# Variants of a minibinder against a bacterial NAD(+)--rifampin ADP-ribosyltransferase

The target was a bacterial NAD(+)--rifampin ADP-ribosyltransferase.

Target sequence: MHSEGTRCENDPVTETSRLDDGPFFHGTRAALGAGDHLVAGHPSNYRSEVLMNHVYFTALRDGAGLAAELAVLLGPEGAEPHVYRVEPTGDFEDDPNVTDKKFPGNPTRSFRTRAPMVVVEEIHDWTRLTPEALEEWRVRLDALRVSNAEIIN

Starting binder sequence: QILELNVNLKDPKFKQLLIRLLELMLKQAKKMEEESGGAKAFVQSLQRAIKFVREEADKDEEGEVKYVIFAFGNDVAIRIILN

Here is the predicted structure of the unmutated complex.
Amino acid sequence: MHSEGTRCENDPVTETSRLDDGPFFHGTRAALGAGDHLVAGHPSNYRSEVLMNHVYFTALRDGAGLAAELAVLLGPEGAEPHVYRVEPTGDFEDDPNVTDKKFPGNPTRSFRTRAPMVVVEEIHDWTRLTPEALEEWRVRLDALRVSNAEIIN
Amino acid sequence: QILELNVNLKDPKFKQLLIRLLELMLKQAKKMEEESGGAKAFVQSLQRAIKFVREEADKDEEGEVKYVIFAFGNDVAIRIILN
Repeated sequence: MHSEGTRCENDPVTETSRLDDGPFFHGTRAALGAGDHLVAGHPSNYRSEVLMNHVYFTALRDGAGLAAELAVLLGPEGAEPHVYRVEPTGDFEDDPNVTDKKFPGNPTRSFRTRAPMVVVEEIHDWTRLTPEALEEWRVRLDALRVSNAEIIN
Repeated sequence: QILELNVNLKDPKFKQLLIRLLELMLKQAKKMEEESGGAKAFVQSLQRAIKFVREEADKDEEGEVKYVIFAFGNDVAIRIILN
């Protein structure tokens, strides 16, 4: 076998074949600049006793946009949503919050990493929610949060 | 951050709230597909989740099935756990 077929021990395919080739995006209410690093270990703004063990990103530009808009809805008034193109500096994995045994796969191309991510640029041409849709999201999320929601890192 | 919802689908109020949230998300996912593409799998997953919640989820008395509706970035994910 020209033992290169046994090379899986000494030539790991996973290092030469990333889960996703990108480009990658991060949606947030935080204002960031090119060259900034996003690092794990930030306390949750919604539950101060919870630390974030990973940083999260997606290959869907408009998915990052939706996440940014929802972060604004759930956060303090006056914040604005931002979408950044980002590059992970280390290994990453499928976001386990979107991979589900009932509906396998990663339909949102969502990932997380323990390594820093570099902010490359801000993206402005992503699809926004209408004001009417934002209001529907706000009303429904508030109803669920009051009744039965927990925030998890 | 992740917003985790423990939803009792035998309570019609929570079932209807969940369905309406999923439908709102599906409307946005379809718009994403029209505007930029790449959201077809997301659309399909939402359609399957809506169908499951309407037709099958209240038959699972111990709620071992978990759904993550979306998790796209650092600040917000919504995760629904059926109990």

All structures and binding outcomes were predicted by computation, and none was measured.

## F14Q

The F14Q variant was predicted to bind far better than the starting design and became the baseline. In binder helix 1, Phe14 had rested against target Ser147, whereas Gln14 only grazed Leu144 and Ser147. Binder Arg20 exchanged a like-charge approach to target Arg140 for a backbone hydrogen bond, and binder Leu5 and Leu24 gained packing. Removing the bulky ring may have let the helix settle more favorably.

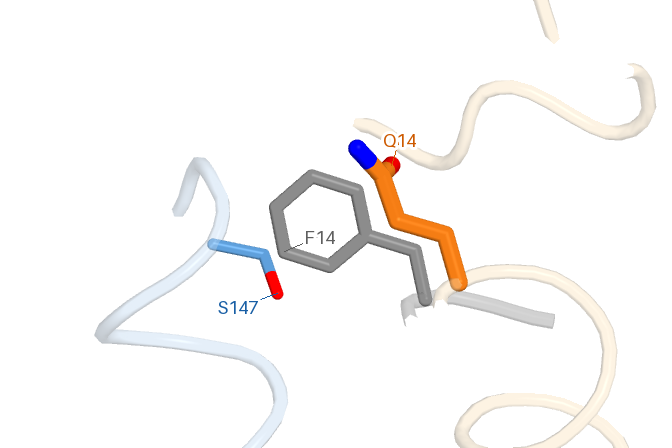
F14Q beside target Ser147, with the old side chain in gray, the new one in orange and target residues in blue. Throughout, dashed lines are the polar contacts of just the one model drawn; the text follows the consensus of the predictions, so the two can differ.

## L17M/F72N

L17M/F72N was predicted to make the binder looser than the baseline. Met17 in helix 1 kept the leucine's contacts with target Ala143 and Leu144. Binder loop residue 72, however, lost its packing against target Gly63 and Thr108, and the pose shifted. Replacing that aromatic ring with a small amide was the likelier cause, although neither mutation was tested alone.

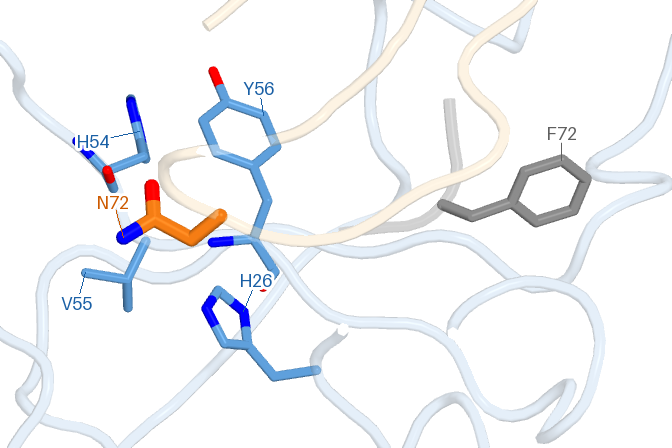
F72N near target His26, His54, Val55 and Tyr56, with the old binder superimposed on the new pose.

## S36N

The computed outcome for S36N, compared with the baseline, was a loss. Binder Ser36 in helix 1 had hydrogen-bonded to target Asp62, and Asn36 bonded to both Arg61 and Asp62. Binder Gln1 lost contact with target Ile151, but other contacts formed, so the interface offered no clear explanation.

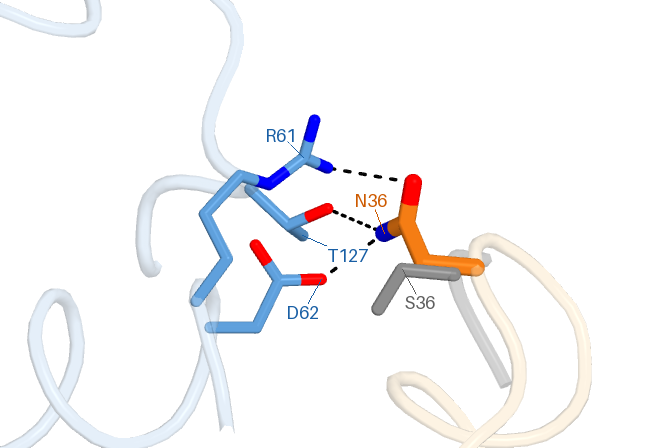
S36N with target Arg61, Asp62 and Thr127.

## I2M/R48I

I2M/R48I produced a predicted impairment. In binder strand 1, Met2 lay against target Asn97, but the backbone hydrogen bonds from positions 2 and 4 to target Ile152 and Glu150 disappeared. Ile48 in helix 2 still met target Phe103, as arginine had. Weaker strand pairing may have contributed, but the effects of the two mutations could not be separated.

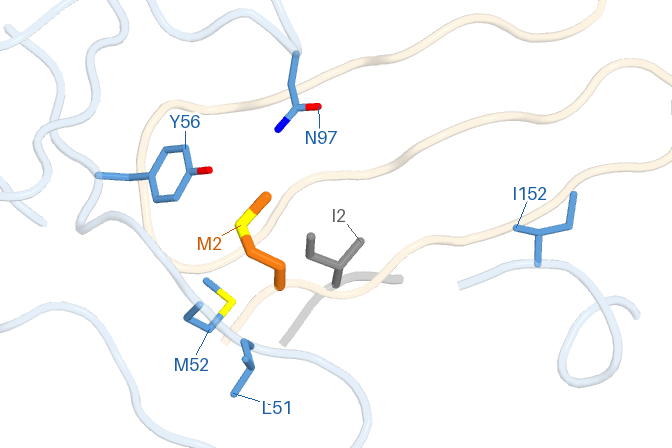
I2M with nearby target residues, including Asn97 and Ile152.

## M25R/R48D

The M25R/R48D variant was predicted to bind far worse. Binder Met25 in helix 1 had contacted target Trp137, and Arg25 brought a charge against both Trp137 and Leu66. In helix 2, the short Asp48 lost the arginine's contact with target Phe103. Placing a charge on a nonpolar patch and giving up packing against an aromatic ring were both plausible costs.

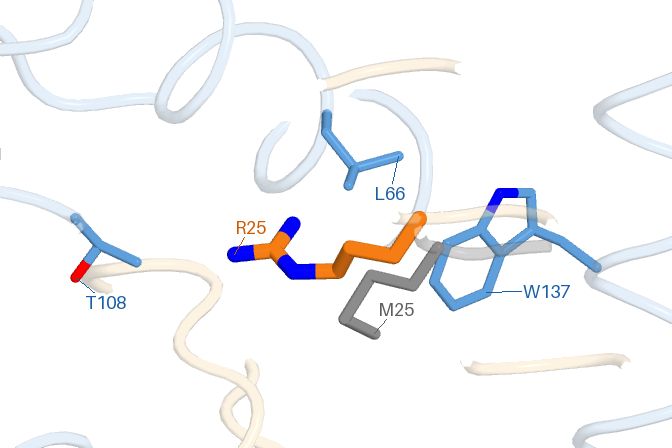
M25R with target Leu66, Thr108 and Trp137.

## M32N/F52E

M32N/F52E gave a much looser binder in the prediction, and the variant could not be placed reliably on the target. In the baseline, Met32 of helix 1 had covered target Asp62, Gly63 and Leu66, while Phe52 of helix 2 had met target Phe103. The polar replacements probably removed hydrophobic support from both helices at once.

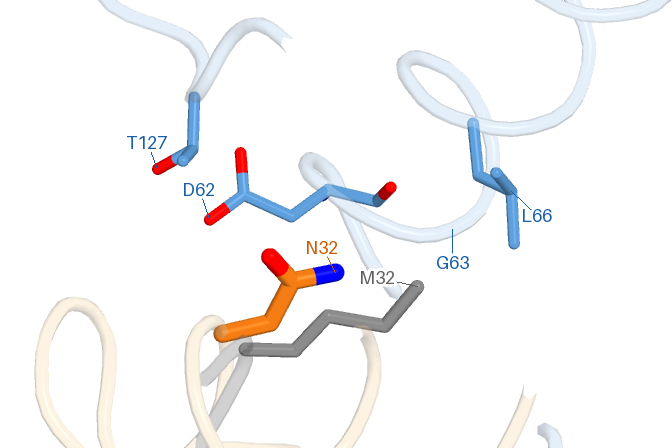
M32N with target Asp62, Gly63, Leu66 and Thr127.

## A49I/V68L/N74G

The predicted outcome for A49I/V68L/N74G was a gain, and all three mutations joined F14Q in the baseline. In binder helix 2, Ile49 kept the alanine's contact with target Phe103 and also reached Val98. Position 68 in strand 2 and loop position 74 made only glancing contacts before and after, while binder Lys27 gained a salt bridge to target Glu136. Fuller hydrophobic packing or the backbone freedom of glycine may have helped, but no single mutation could be credited.

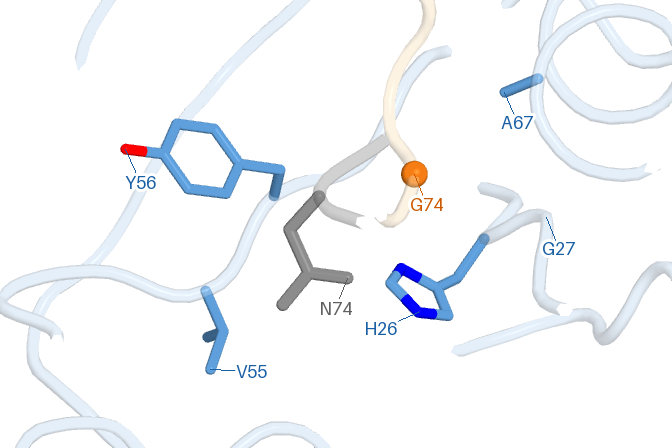
N74G with target His26, Gly27, Val55, Tyr56 and Ala67.

## A71Q/G73I

A71Q/G73I caused a large predicted impairment and left the binding mode uncertain. Both binder loop residues had made backbone hydrogen bonds, Ala71 to target Thr108 and Ser110, and Gly73 to target His26 and Gly27. A loop lying this close to the target probably had little room for larger side chains.

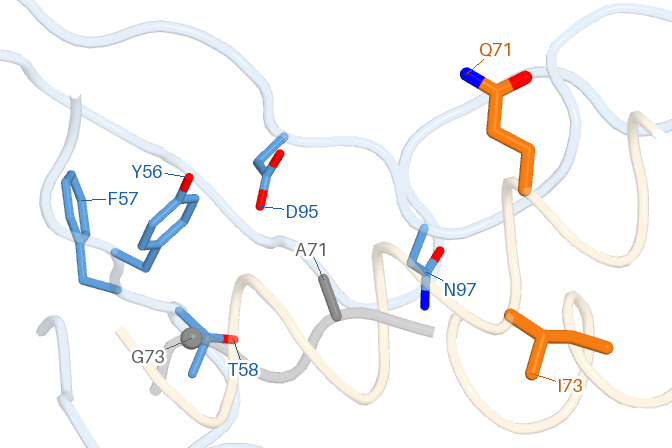
A71Q/G73I superimposed on the baseline pose, near target Tyr56, Phe57, Thr58, Asp95 and Asn97.

## G73I/G74I

The G73I/G74I variant was computed to bind far worse, with no dependable model of the complex. Binder Gly73 had bonded to target His26 and Gly27, and Gly74 had skimmed the same region. Branched isoleucine adds bulk and restricts the backbone, so two in succession may have prevented the loop from adopting its bound shape.

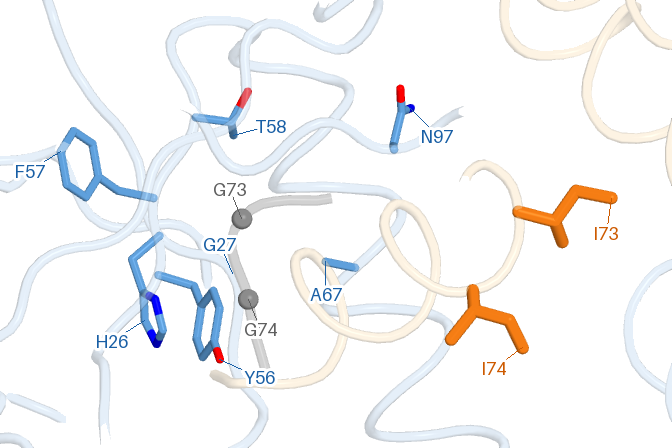
G73I/G74I superimposed on the baseline pose, near target residues including His26, Gly27, Tyr56 and Phe57.

## F52W/I69Y

F52W/I69Y was predicted to make the binder tighter, and both mutations entered the baseline. Trp52 in helix 2 retained the phenylalanine's contacts with target Lys102 and Phe103. In strand 2, Ile69 had paired with the backbone of target Asn97. Tyr69 paired with target Val98 instead, lay against Asp95 and Pro96, and hydrogen-bonded to Asp95. A ring bearing a hydroxyl appeared well suited to this partly polar target loop, although the larger tryptophan may also have contributed.

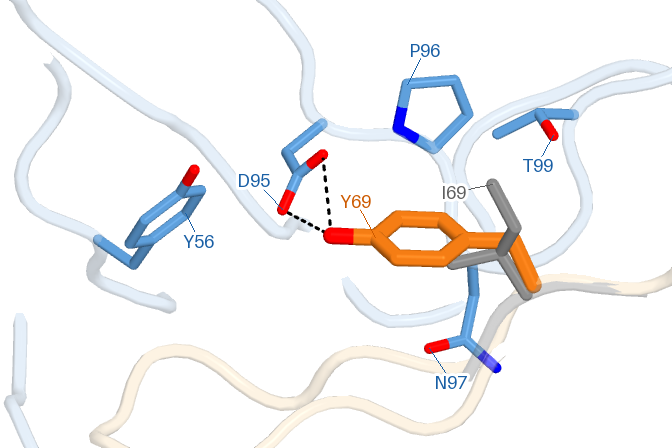
I69Y with target Tyr56, Asp95, Pro96, Asn97 and Thr99.

## F70R

Against the updated baseline, the modelled outcome for F70R was a loss. Binder Phe70 in strand 2 had shared a backbone hydrogen bond with target Asn97, which Arg70 only brushed. Binder Tyr69 also lost its hold on target Asp95, as did binder Phe42 on target Pro107. The phenylalanine may therefore have helped to position the surrounding binder residues.

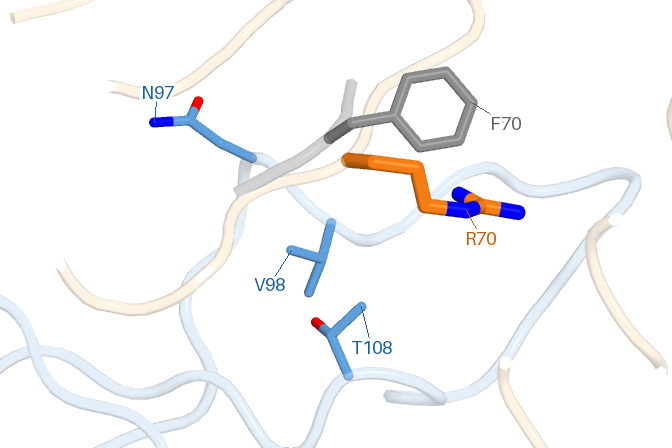
F70R with target Asn97, Val98 and Thr108.

## E4L/G38K/I49F

E4L/G38K/I49F was predicted to impair binding. Leu4 in strand 1 removed a like-charge approach to target Glu150 while preserving the backbone pairing. Binder loop position 38 remained marginal to target Leu60, and Phe49 in helix 2 still met target Val98 and Phe103. However, binder Ser36 lost its hydrogen bond to target Asp62, and binder Leu3 and Phe42 lost some packing. These indirect changes may have outweighed any relief of repulsion.

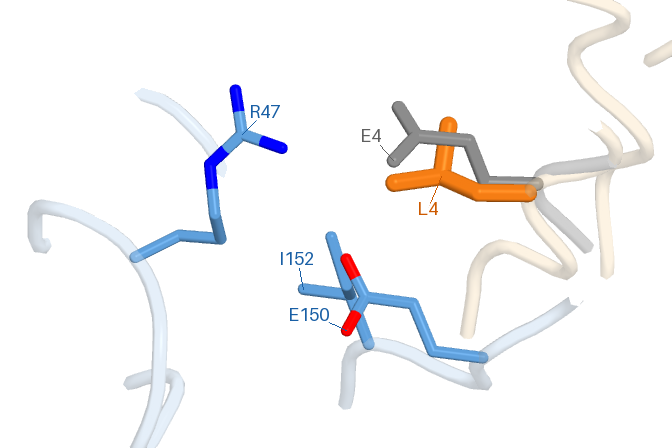
E4L with target Arg47, Glu150 and Ile152.

## I2V/L3V

The I2V/L3V variant was predicted to bind about as well as the baseline and was not carried forward. In binder strand 1, Val2 lost the backbone bond to target Ile152. Binder Leu3 had contacted target Leu74, Leu141 and Ile151, whereas the shorter Val3 scarcely reached Leu74. This end of the strand appeared to tolerate smaller hydrophobic residues despite the lost contacts.

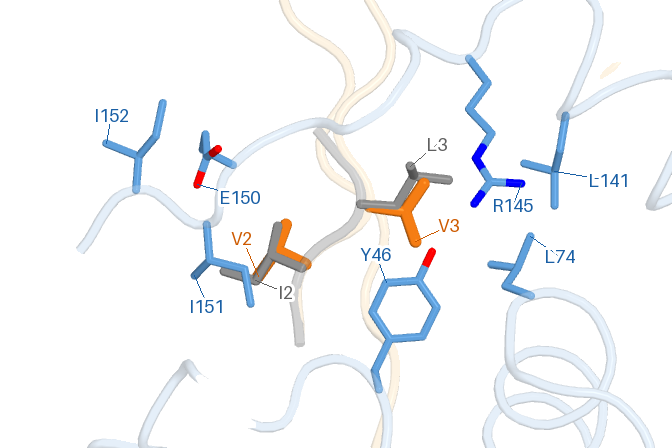
I2V/L3V with target residues including Leu74, Leu141, Ile151 and Ile152.

## L17A/I78T

L17A/I78T loosened the predicted binding. Ala17 in helix 1 still touched target Leu144 but no longer reached Ala143. In strand 3, Thr78 gave up the isoleucine's faint contacts with target Leu70, Trp137 and Leu141, and binder Val76 lost its packing against target Leu70. Both mutations reduced nonpolar bulk facing the target helices, which probably left that surface less well covered.

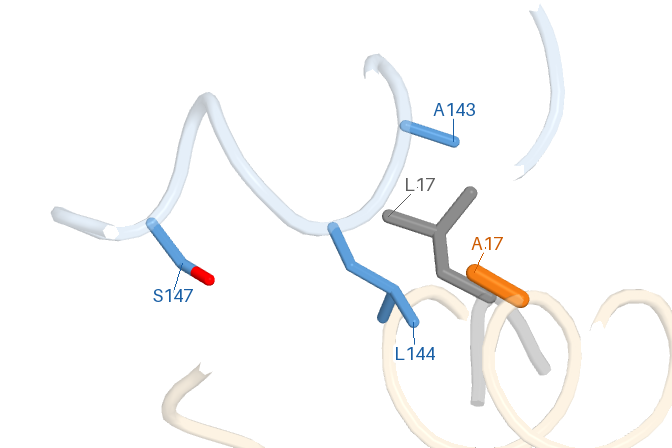
L17A with target Ala143, Leu144 and Ser147.

## L3F/L17M/L68R

The computed outcome for L3F/L17M/L68R was a large loss. Phe3 in strand 1 kept target Leu74 and Leu141 but lost Ile151, while Met17 in helix 1 preserved the leucine's contacts. In strand 2, Leu68 lay against target Phe103 in this baseline, whereas Arg68 only skirted Asn97, Val98 and Asp100. Trading that hydrophobic contact for a charge was a plausible cost, though the other mutations could not be excluded.

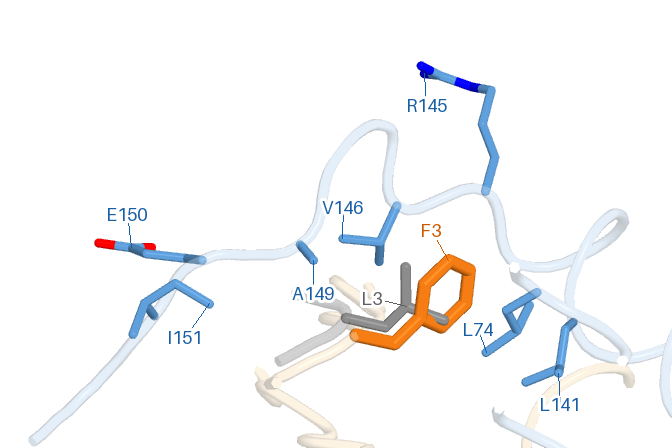
L3F with target residues including Leu74, Leu141, Arg145 and Ile151.

## G73Q

G73Q produced a modelled impairment. Binder Gln73 found new packing against target Tyr56 and Phe57 but gave up the glycine's backbone hydrogen bonds to His26 and Gly27. Together with the two variants containing G73I, this single mutation suggested that the loop needed glycine here to bring its backbone against the target.

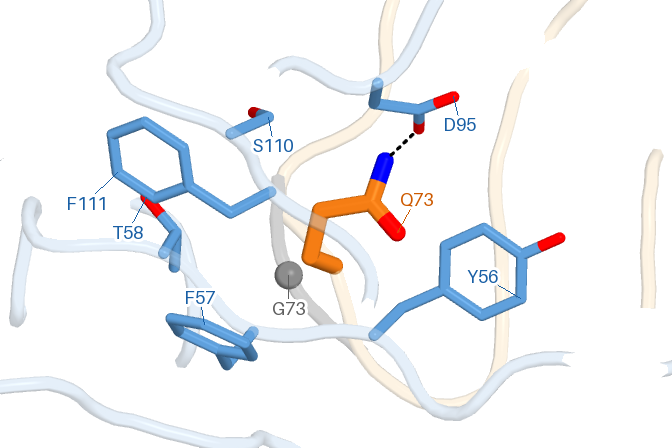
G73Q with target residues including Tyr56, Phe57, Thr58 and Ser110.

## L24P/L68K/A71G

The L24P/L68K/A71G variant was predicted to bind far worse. Binder Leu24 had contacted target Glu136, Trp137 and Arg140, but Pro24 retained only Arg140, and binder Leu21 also lost packing. Lys68 in strand 2 left target Phe103 and formed a salt bridge with Asp95, while loop residue Gly71 lost the backbone bond to target Ser110. Proline may have distorted helix 1, although its effect was not isolated.

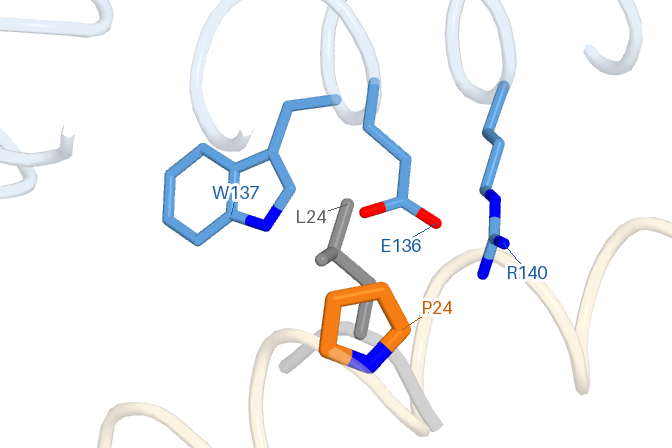
L24P with target Glu136, Trp137 and Arg140.

## I2F

I2F was predicted to make the binder neither tighter nor looser, and the baseline was retained. Phe2 in strand 1 lost the backbone bond to target Ile152 and made no persistent contact of its own. As with I2V/L3V, the result suggested that this bond contributed little.

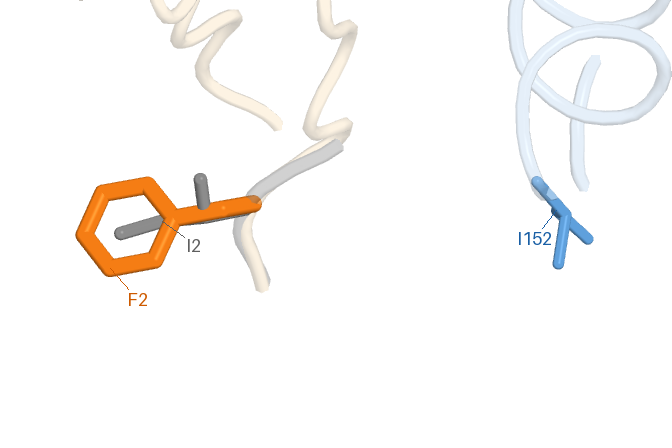
I2F beside target Ile152.

## F14Q/A49I/F52W/V68L/I69Y/N74G

The best design overall combined these six mutations and was predicted, with a confidently modelled interface, to bind far better than the starting design.

Final binder sequence: QILELNVNLKDPKQKQLLIRLLELMLKQAKKMEEESGGAKAFVQSLQRIIKWVREEADKDEEGEVKYLYFAFGGDVAIRIILN

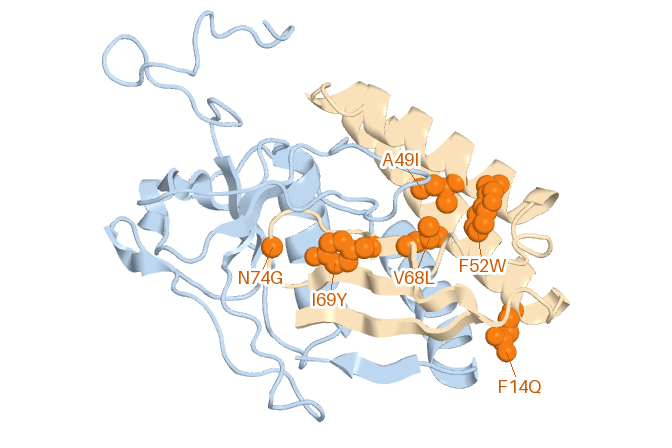
The whole final complex, with the target in pale blue, the binder in pale orange and the side chains that differ from the start as orange spheres.

## What the predictions favored

The predictions favored hydrophobic coverage of the target helices. Binder Leu5, Leu17, Leu21, Leu24 and Met25 covered the surface around target Trp137, Leu141 and Leu144, while binder Met32 and Phe72 met the patch around target Gly63 and Leu66. At the margins of binder helix 1, glutamine was preferred to phenylalanine at position 14, and serine to asparagine at 36.

The target loop from Asp95 to Phe103 was best matched by the long Arg48, aliphatic Ile49 and Leu68, and aromatic Trp52, Tyr69 and Phe70 of the binder, although most were assessed only in combination. The adjoining binder loop did best with small residues, Ala71, Gly73 and Gly74, around Phe72, with backbone bonds to target His26, Gly27 and Ser110. Binder strand 1 paired with target Glu150 and Ile152 but tolerated valine or phenylalanine at position 2.

The predictions argued against enlarging binder Gly73 or replacing Phe70 with arginine. With less certainty, because the mutations came in groups, they also disfavored proline within helix 1 and polar or charged residues at the binder's hydrophobic positions 25, 32, 52, 68 and 72.